Engineering an antibody Fv against a DUF2960 protein

A tyrosine on a short strand marks one side of this site on the DUF2960 domain-containing protein of Photobacterium damselae. The remainder is formed by loops and by helices that mix leucines with polar and charged side chains. No affinity experiments underlie this account; every structure and outcome is a prediction.

The target sequence: MAQFQFFYKPDTLRKEITYLDPANEDFAQLKEQLLDRGYVASPYQIHAETESDALIKFRLVHKEYK

The starting Fv, numbered sequentially along each chain: VH: EVQLVESGGGLVQPGGSLRLSCAASGFTVSNYYMHWVRQAPGKGLEWVAYINPDYGDTSYADSVKGRFTISADTSKNTAYLQMNSLRAEDTAVYYCARGDIPNSSLGGLAYWGQGTLVTVSS VL: DIQMTQSPSSLSASVGDRVTITCRASQSISRDLAWYQQKPGKAPKLLIYSASYRRSGVPSRFSGSGSGTDFTLTISSLQPEDFATYYCQQYYSSSRTFGQGTKVEIK

Predicted starting complex, target first:
């Protein structure tokens, strides 16, 4: 079971999303690169066994996010 | 553990065709931009192409446009490089590589295969 | 295509020396620059991304700087294992390009 931090771009429809594992040794630097490009960190952290499952879970939560 | 294994290299005549494979493990290919980078013997690195299989977003170096096609088969977790109309200057070790950020073409190429040699010679 | 020009093409230095390699882009690439190390017979290894961020596991003697068109890779105290060719690469354009490489030799 892994924890995923999701990122999205405002104004670009919901398809402009990505994610990072906070346990990734490069997490802080990769996050900085995403923030520099206009990505916004989602307040939801997603726990899932696979990246694909994490995406499914995030899209459900993000759909309700305003 | 992320691993990339290239295969399909070999000897081919000018004008011929060859398809390279990049078998991926430790991640889902459709979630990443996959790249091919080549290196002619004794020369520097040359980026060839990328694809994001999920978006269908592709890009090619000018030197290969119209002759090479990058693709992926998500059911086999494998990326491909179809090389047509091969020329002597296409002789190189071909590397498969992956970025660090899913669904993004940002960042450097964090993971590389060991390469496969393509020789185009009459 | 955005042309990436490295300087010098080769250099010789002693263990413990500070080594600086430069990379110039033909147009602004913001901070979308990576540095790679490649040893003979091996695949390249990513050292630096976003001009200045050192990848995890890369020794702290490696550092990158720059923005726009002018970038540098610095090795603060050259070690015997740093014999390699170094490449810069822009990822600002969808059509990526590498510099021609800088071969670092130890005297």

The starting design had no reliably modelled position on the target. The first step changed N to W at position 31 of VH (CDR-H1) and R to L at position 54 of VL (CDR-L2). The pair seemed unfavorable to predicted binding. Both edits traded polar groups for hydrophobic ones, but placement stayed uncertain and their effects could not be separated.

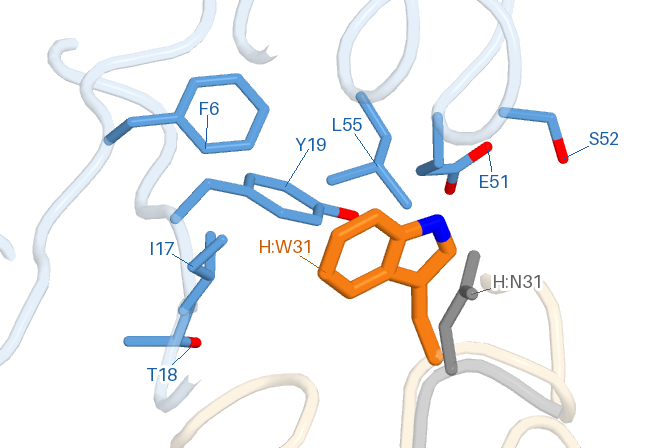
VH N to W at position 31 is shown near target Y19, E51 and S52, with the old side chain gray, the new one orange and target residues blue. Here and below, any dashes link polar atoms that lie close in one sampled model; the text goes by what most predictions agree on, which may be fewer bonds.

The binder was next altered by D to S at position 32 of VL (CDR-L1). Its predicted grip loosened. The edit removed a negative charge, though neither model was settled enough to reveal a lost partner.

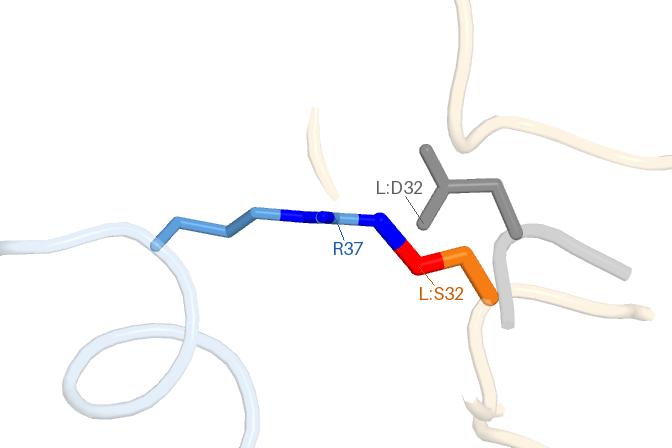
VL D to S at position 32 is shown with target R37.

With Y to W at position 55 of VH (CDR-H2), predicted affinity probably stayed level with the starting design. The larger ring lay against target E16, to no evident benefit.

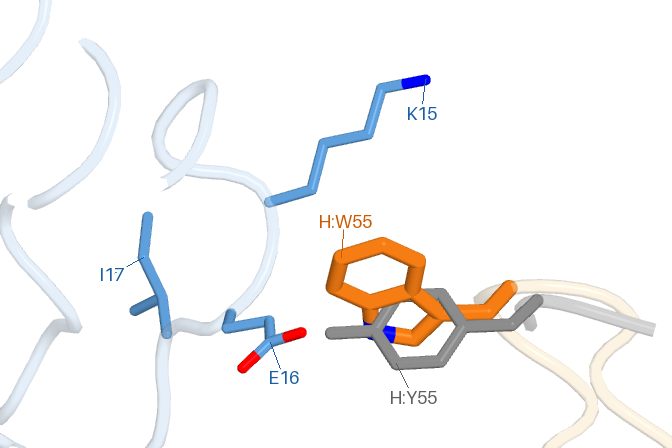
VH Y to W at position 55 is shown with target K15, E16 and I17.

The model suggested that L to G at position 106 of VH (CDR-H3) left affinity lower than before. Glycine removes a hydrophobic side chain and frees the backbone, but the uncertain placement could not show which mattered.

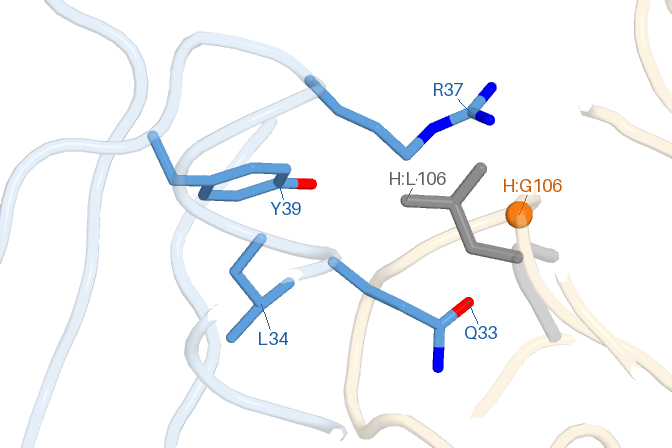
VH L to G at position 106 is shown with target Q33, L34, R37 and Y39.

With two VL edits, S to N at position 30 (CDR-L1) and Y to F at position 49 (framework), the binder likely ranked above the starting design in predicted binding. The Fv now settled on the target. VL N30 made no lasting contact, while VL F49 rested against target D26, Q29 and L30. A ring without a hydroxyl may be easier to bury there, although neither edit was tested alone. Both were carried forward.

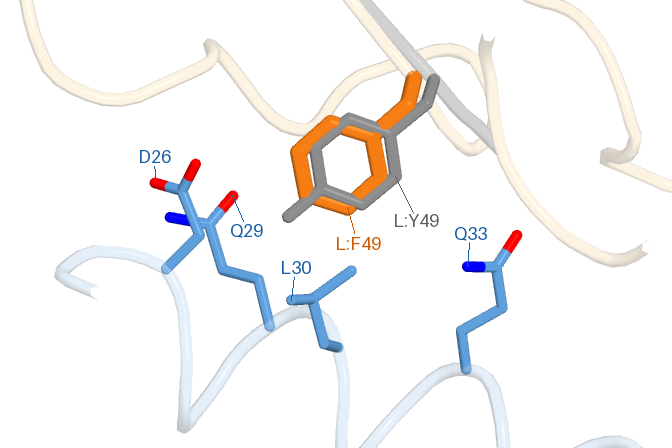
VL Y to F at position 49 is shown with target D26, Q29, L30 and Q33.

The variant with N to L at position 103 of VH (CDR-H3), modelled in complex, was seemingly a much stronger binder. Asparagine had only grazed target I17 and T18, whereas leucine packed against target I17 and L55. These nonpolar side chains presumably suited a hydrocarbon partner better than an amide, which is costly to strip of water. The edit was kept.

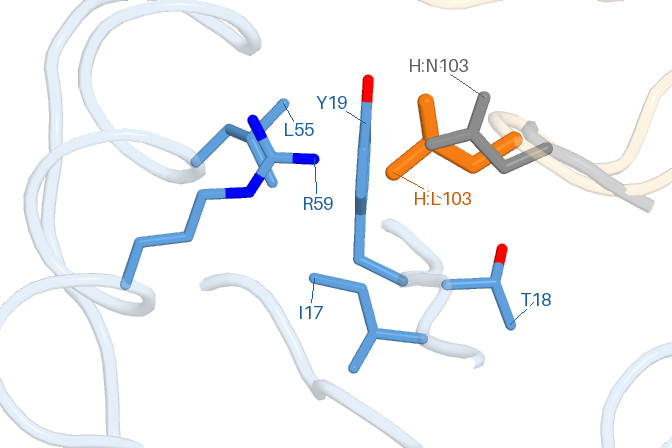
VH N to L at position 103 is shown with target I17, T18, Y19, L55 and R59.

Two VH edits followed, Y to V at position 55 and L to G at position 103. Placed in the best design so far, they seemed highly unfavorable to predicted binding. Position 55 merely exchanged a glancing contact with target R59 for one with K15. Position 103 gave up its packing on target I17 and L55, the likelier cause, though this step could not prove it.

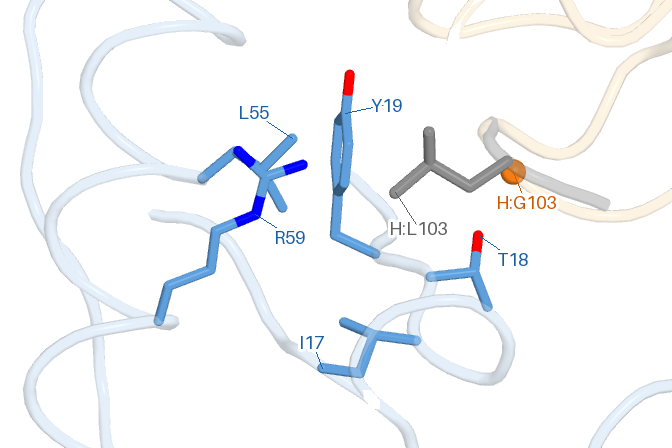
VH L to G at position 103 is shown with target I17, T18, Y19, L55 and R59.

The binder was then altered by T to S at position 28 of VH (CDR-H1). Its predicted grip tightened, and the edit was retained. Threonine had hydrogen-bonded to target S52, which serine only brushed, so the contacts did not explain the gain.

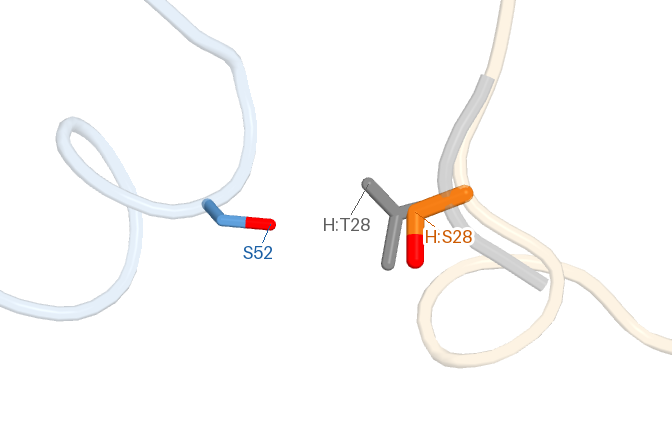
VH T to S at position 28 is shown with target S52.

After L to F at position 106 of VH, predicted affinity probably stayed level with the best design so far. Leucine had packed against target Q33 and R37. The ring also reached target L34 and Y39, and VH Y55 gained a hydrogen bond to target R59. A wider footprint thus brought no clear advantage, and leucine remained.

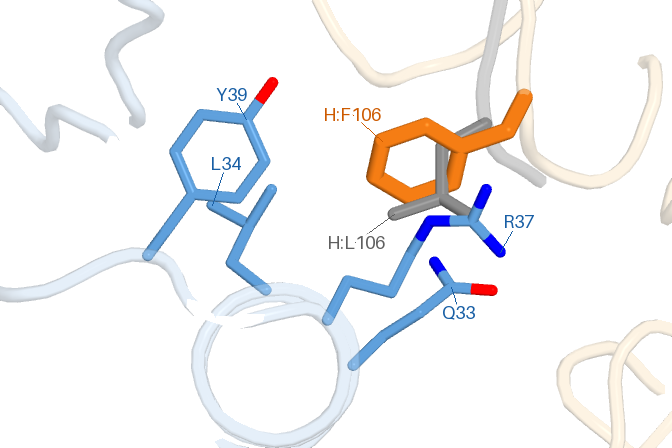
VH L to F at position 106 is shown with target Q33, L34, R37 and Y39.

The model suggested that two CDR-L2 edits, S to G at position 50 and Y to F at position 53 of VL, left affinity about where it was. Position 50 skimmed target Q33 either way. Position 53 lost its hydrogen bond to target E32 but still lay against Q29 and E32, and now Q33. The ring may have mattered more than its hydroxyl. Neither edit was adopted.

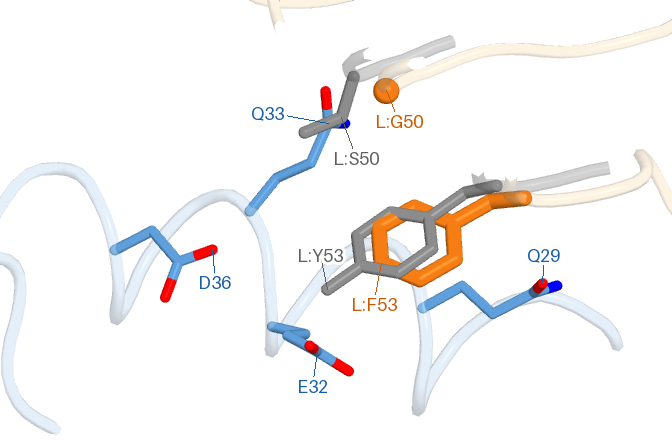
VL S to G at position 50 and Y to F at position 53 are shown with target Q29, E32, Q33 and D36.

With L to V at position 103 of VH, the binder likely ranked far below the best design so far in predicted binding. In that design leucine nestled against target I17, Y19 and L55, all of which valine scarcely reached. Hydrophobic character apparently did not suffice without length.

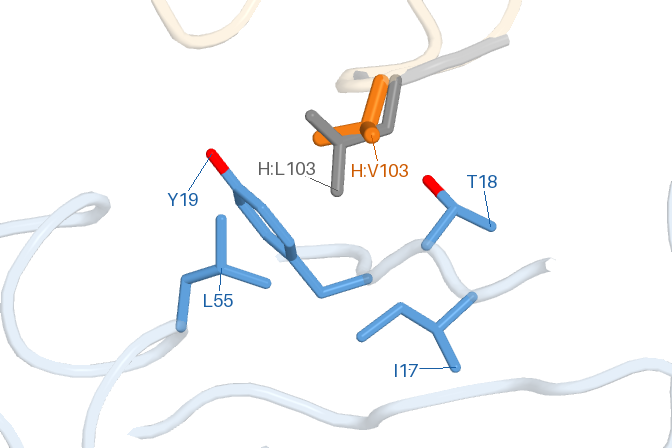
VH L to V at position 103 is shown with target I17, T18, Y19 and L55.

The variant with S to Y at position 105 of VH (CDR-H3), modelled in complex, was seemingly much the same as a binder. Serine had made no lasting contact. Tyrosine lightly touched target R37 while VH L106 lost its packing on target Q33, perhaps an even trade. Serine stayed.

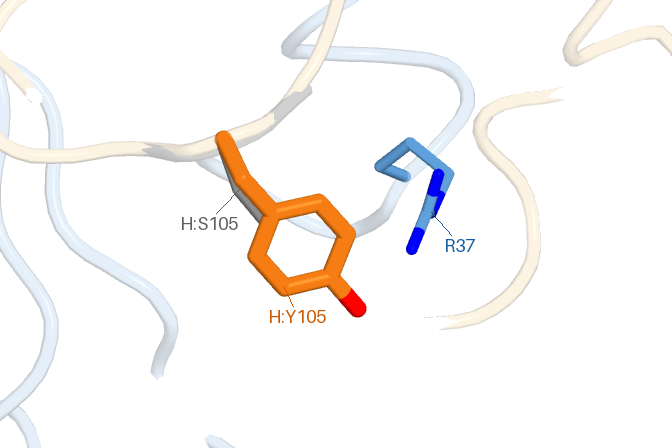
VH S to Y at position 105 is shown with target R37.

Changing R to M at position 55 of VL (CDR-L2) seemed highly unfavorable to predicted binding. Both side chains only grazed target D26, but VH D100 lost its packing on target L30, and VH L106 on target Q33. The arginine may have supported CDR-H3, or offset the repulsion between VH D100 and target D26, which a neutral methionine could not do.

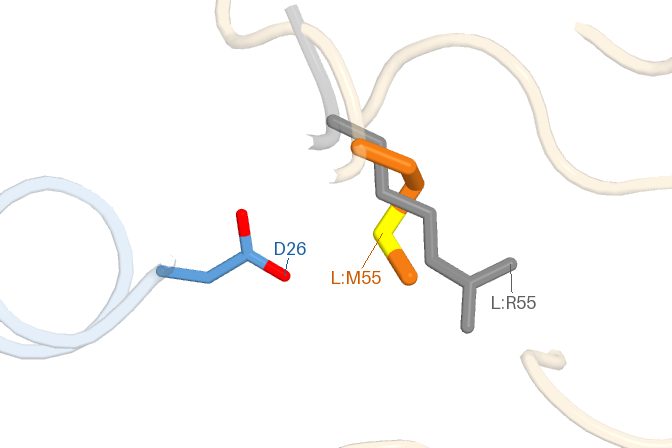
VL R to M at position 55 is shown with target D26.

The binder was altered by Y to N at position 32 of VH (CDR-H1). Its predicted grip loosened sharply. Tyrosine had both packed against target E51 and hydrogen-bonded to it. Asparagine, though polar, kept no steady contact and was probably too short.

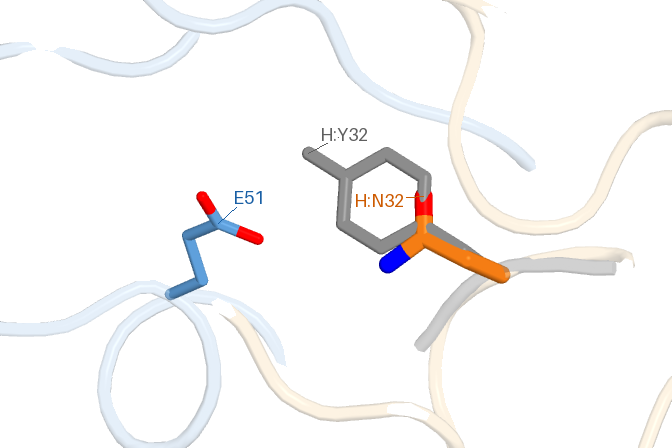
VH Y to N at position 32 is shown with target E51.

With L to G at position 103 of VH as the sole edit, predicted affinity probably sank far below the best design so far. Packing against target I17, Y19 and L55 gave way to faint contact with I17 and T18. Losing this leucine was therefore damaging even without the earlier accompanying edit.

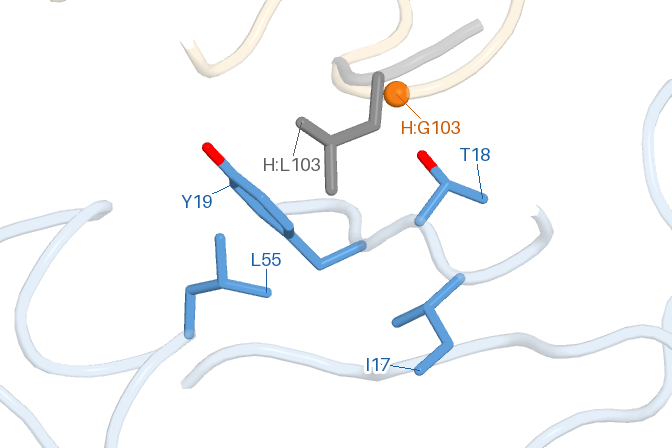
VH L to G at position 103 is shown with target I17, T18, Y19 and L55.

The model suggested that Y to L at position 32 of VH left affinity much lower than before. Contact with target E51 vanished, and VH N31 lost its hydrogen bond to target S52. A new bond from VH Y55 to target R59 did not compensate. Since neither asparagine nor leucine could substitute, tyrosine probably served by combining reach, a flat ring and a hydroxyl.

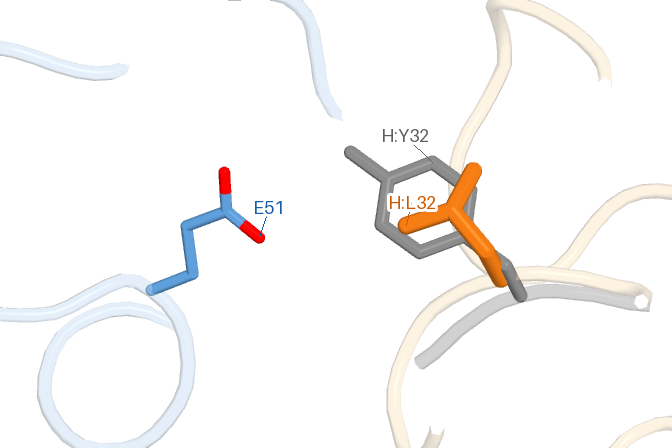
VH Y to L at position 32 is shown with target E51.

With D to E at position 100 and L to F at position 103, both in CDR-H3 of VH, the binder likely ranked far below the best design so far in predicted binding. Glutamate still packed on target L30 and still sat near the like-charged D26. Phenylalanine kept target Y19 and L55 but lost I17. VH N31 switched its hydrogen bonding from target S52 to Y19 and E51, and VH D54 lost its salt bridge to target R59. The ring may have shifted the fit, but the edits were not tested apart.

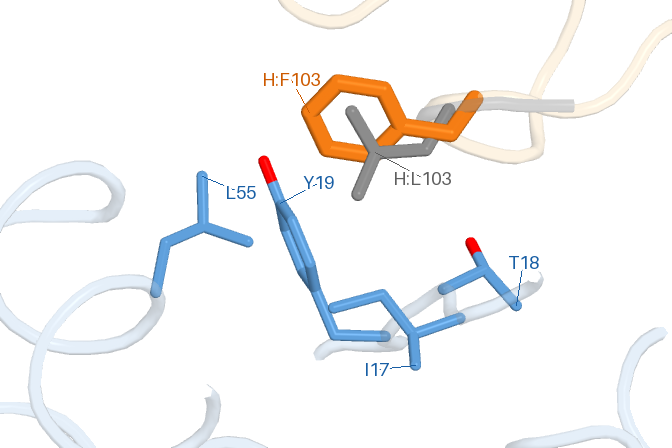
VH L to F at position 103 is shown with target I17, T18, Y19 and L55.

The best design overall carried T to S at position 28 and N to L at position 103 of VH, with S to N at position 30 and Y to F at position 49 of VL. It was predicted to bind far better than the start, with a confidently modelled interface.

Its sequence: VH: EVQLVESGGGLVQPGGSLRLSCAASGFSVSNYYMHWVRQAPGKGLEWVAYINPDYGDTSYADSVKGRFTISADTSKNTAYLQMNSLRAEDTAVYYCARGDIPLSSLGGLAYWGQGTLVTVSS VL: DIQMTQSPSSLSASVGDRVTITCRASQSINRDLAWYQQKPGKAPKLLIFSASYRRSGVPSRFSGSGSGTDFTLTISSLQPEDFATYYCQQYYSSSRTFGQGTKVEIK

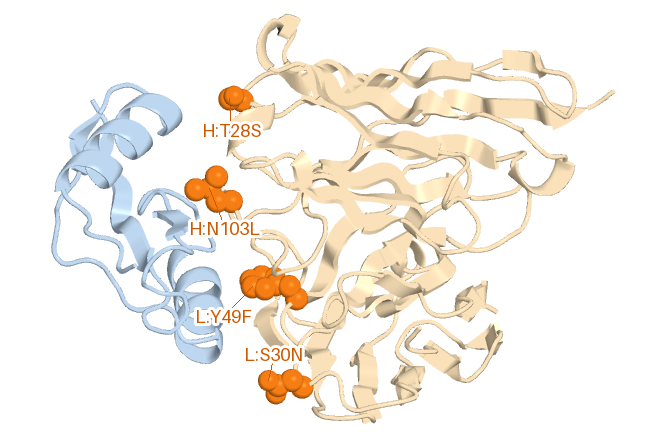
The whole final complex is shown with the target pale blue, the binder pale orange and side chains that differ from the start as orange spheres.

The predictions favor a hydrophobic CDR-H3 at the center of this site. Leucine at VH 103 best suited target I17, Y19 and L55. Beside it, VH I101 packed on target T18, L30 and L34, and the backbone of VH P102 hydrogen-bonded to target T18. VH 106 accepted leucine or phenylalanine against target Q33 and R37, while aromatic rings at VL 49 and 53 covered the helix around target Q29.

Around this center, the predictions favor tyrosine at VH 32 for target E51, arginine at VL 55 near target D26, and serine over threonine at VH 28. The final model also paired the acidic VH D54 and VL D32 with target R59 and R37, and placed hydrogen bonds from VH N31, VL S56 and VL Y91 to target S52, E25 and Q33, respectively. The predictions argue against a short or polar residue at VH 103, a smaller replacement for VH Y32, glycine at VH 106, and removal of the charge at VL 32 or 55. Extra bulk at VH 55, 105 or 106 brought no predicted reward.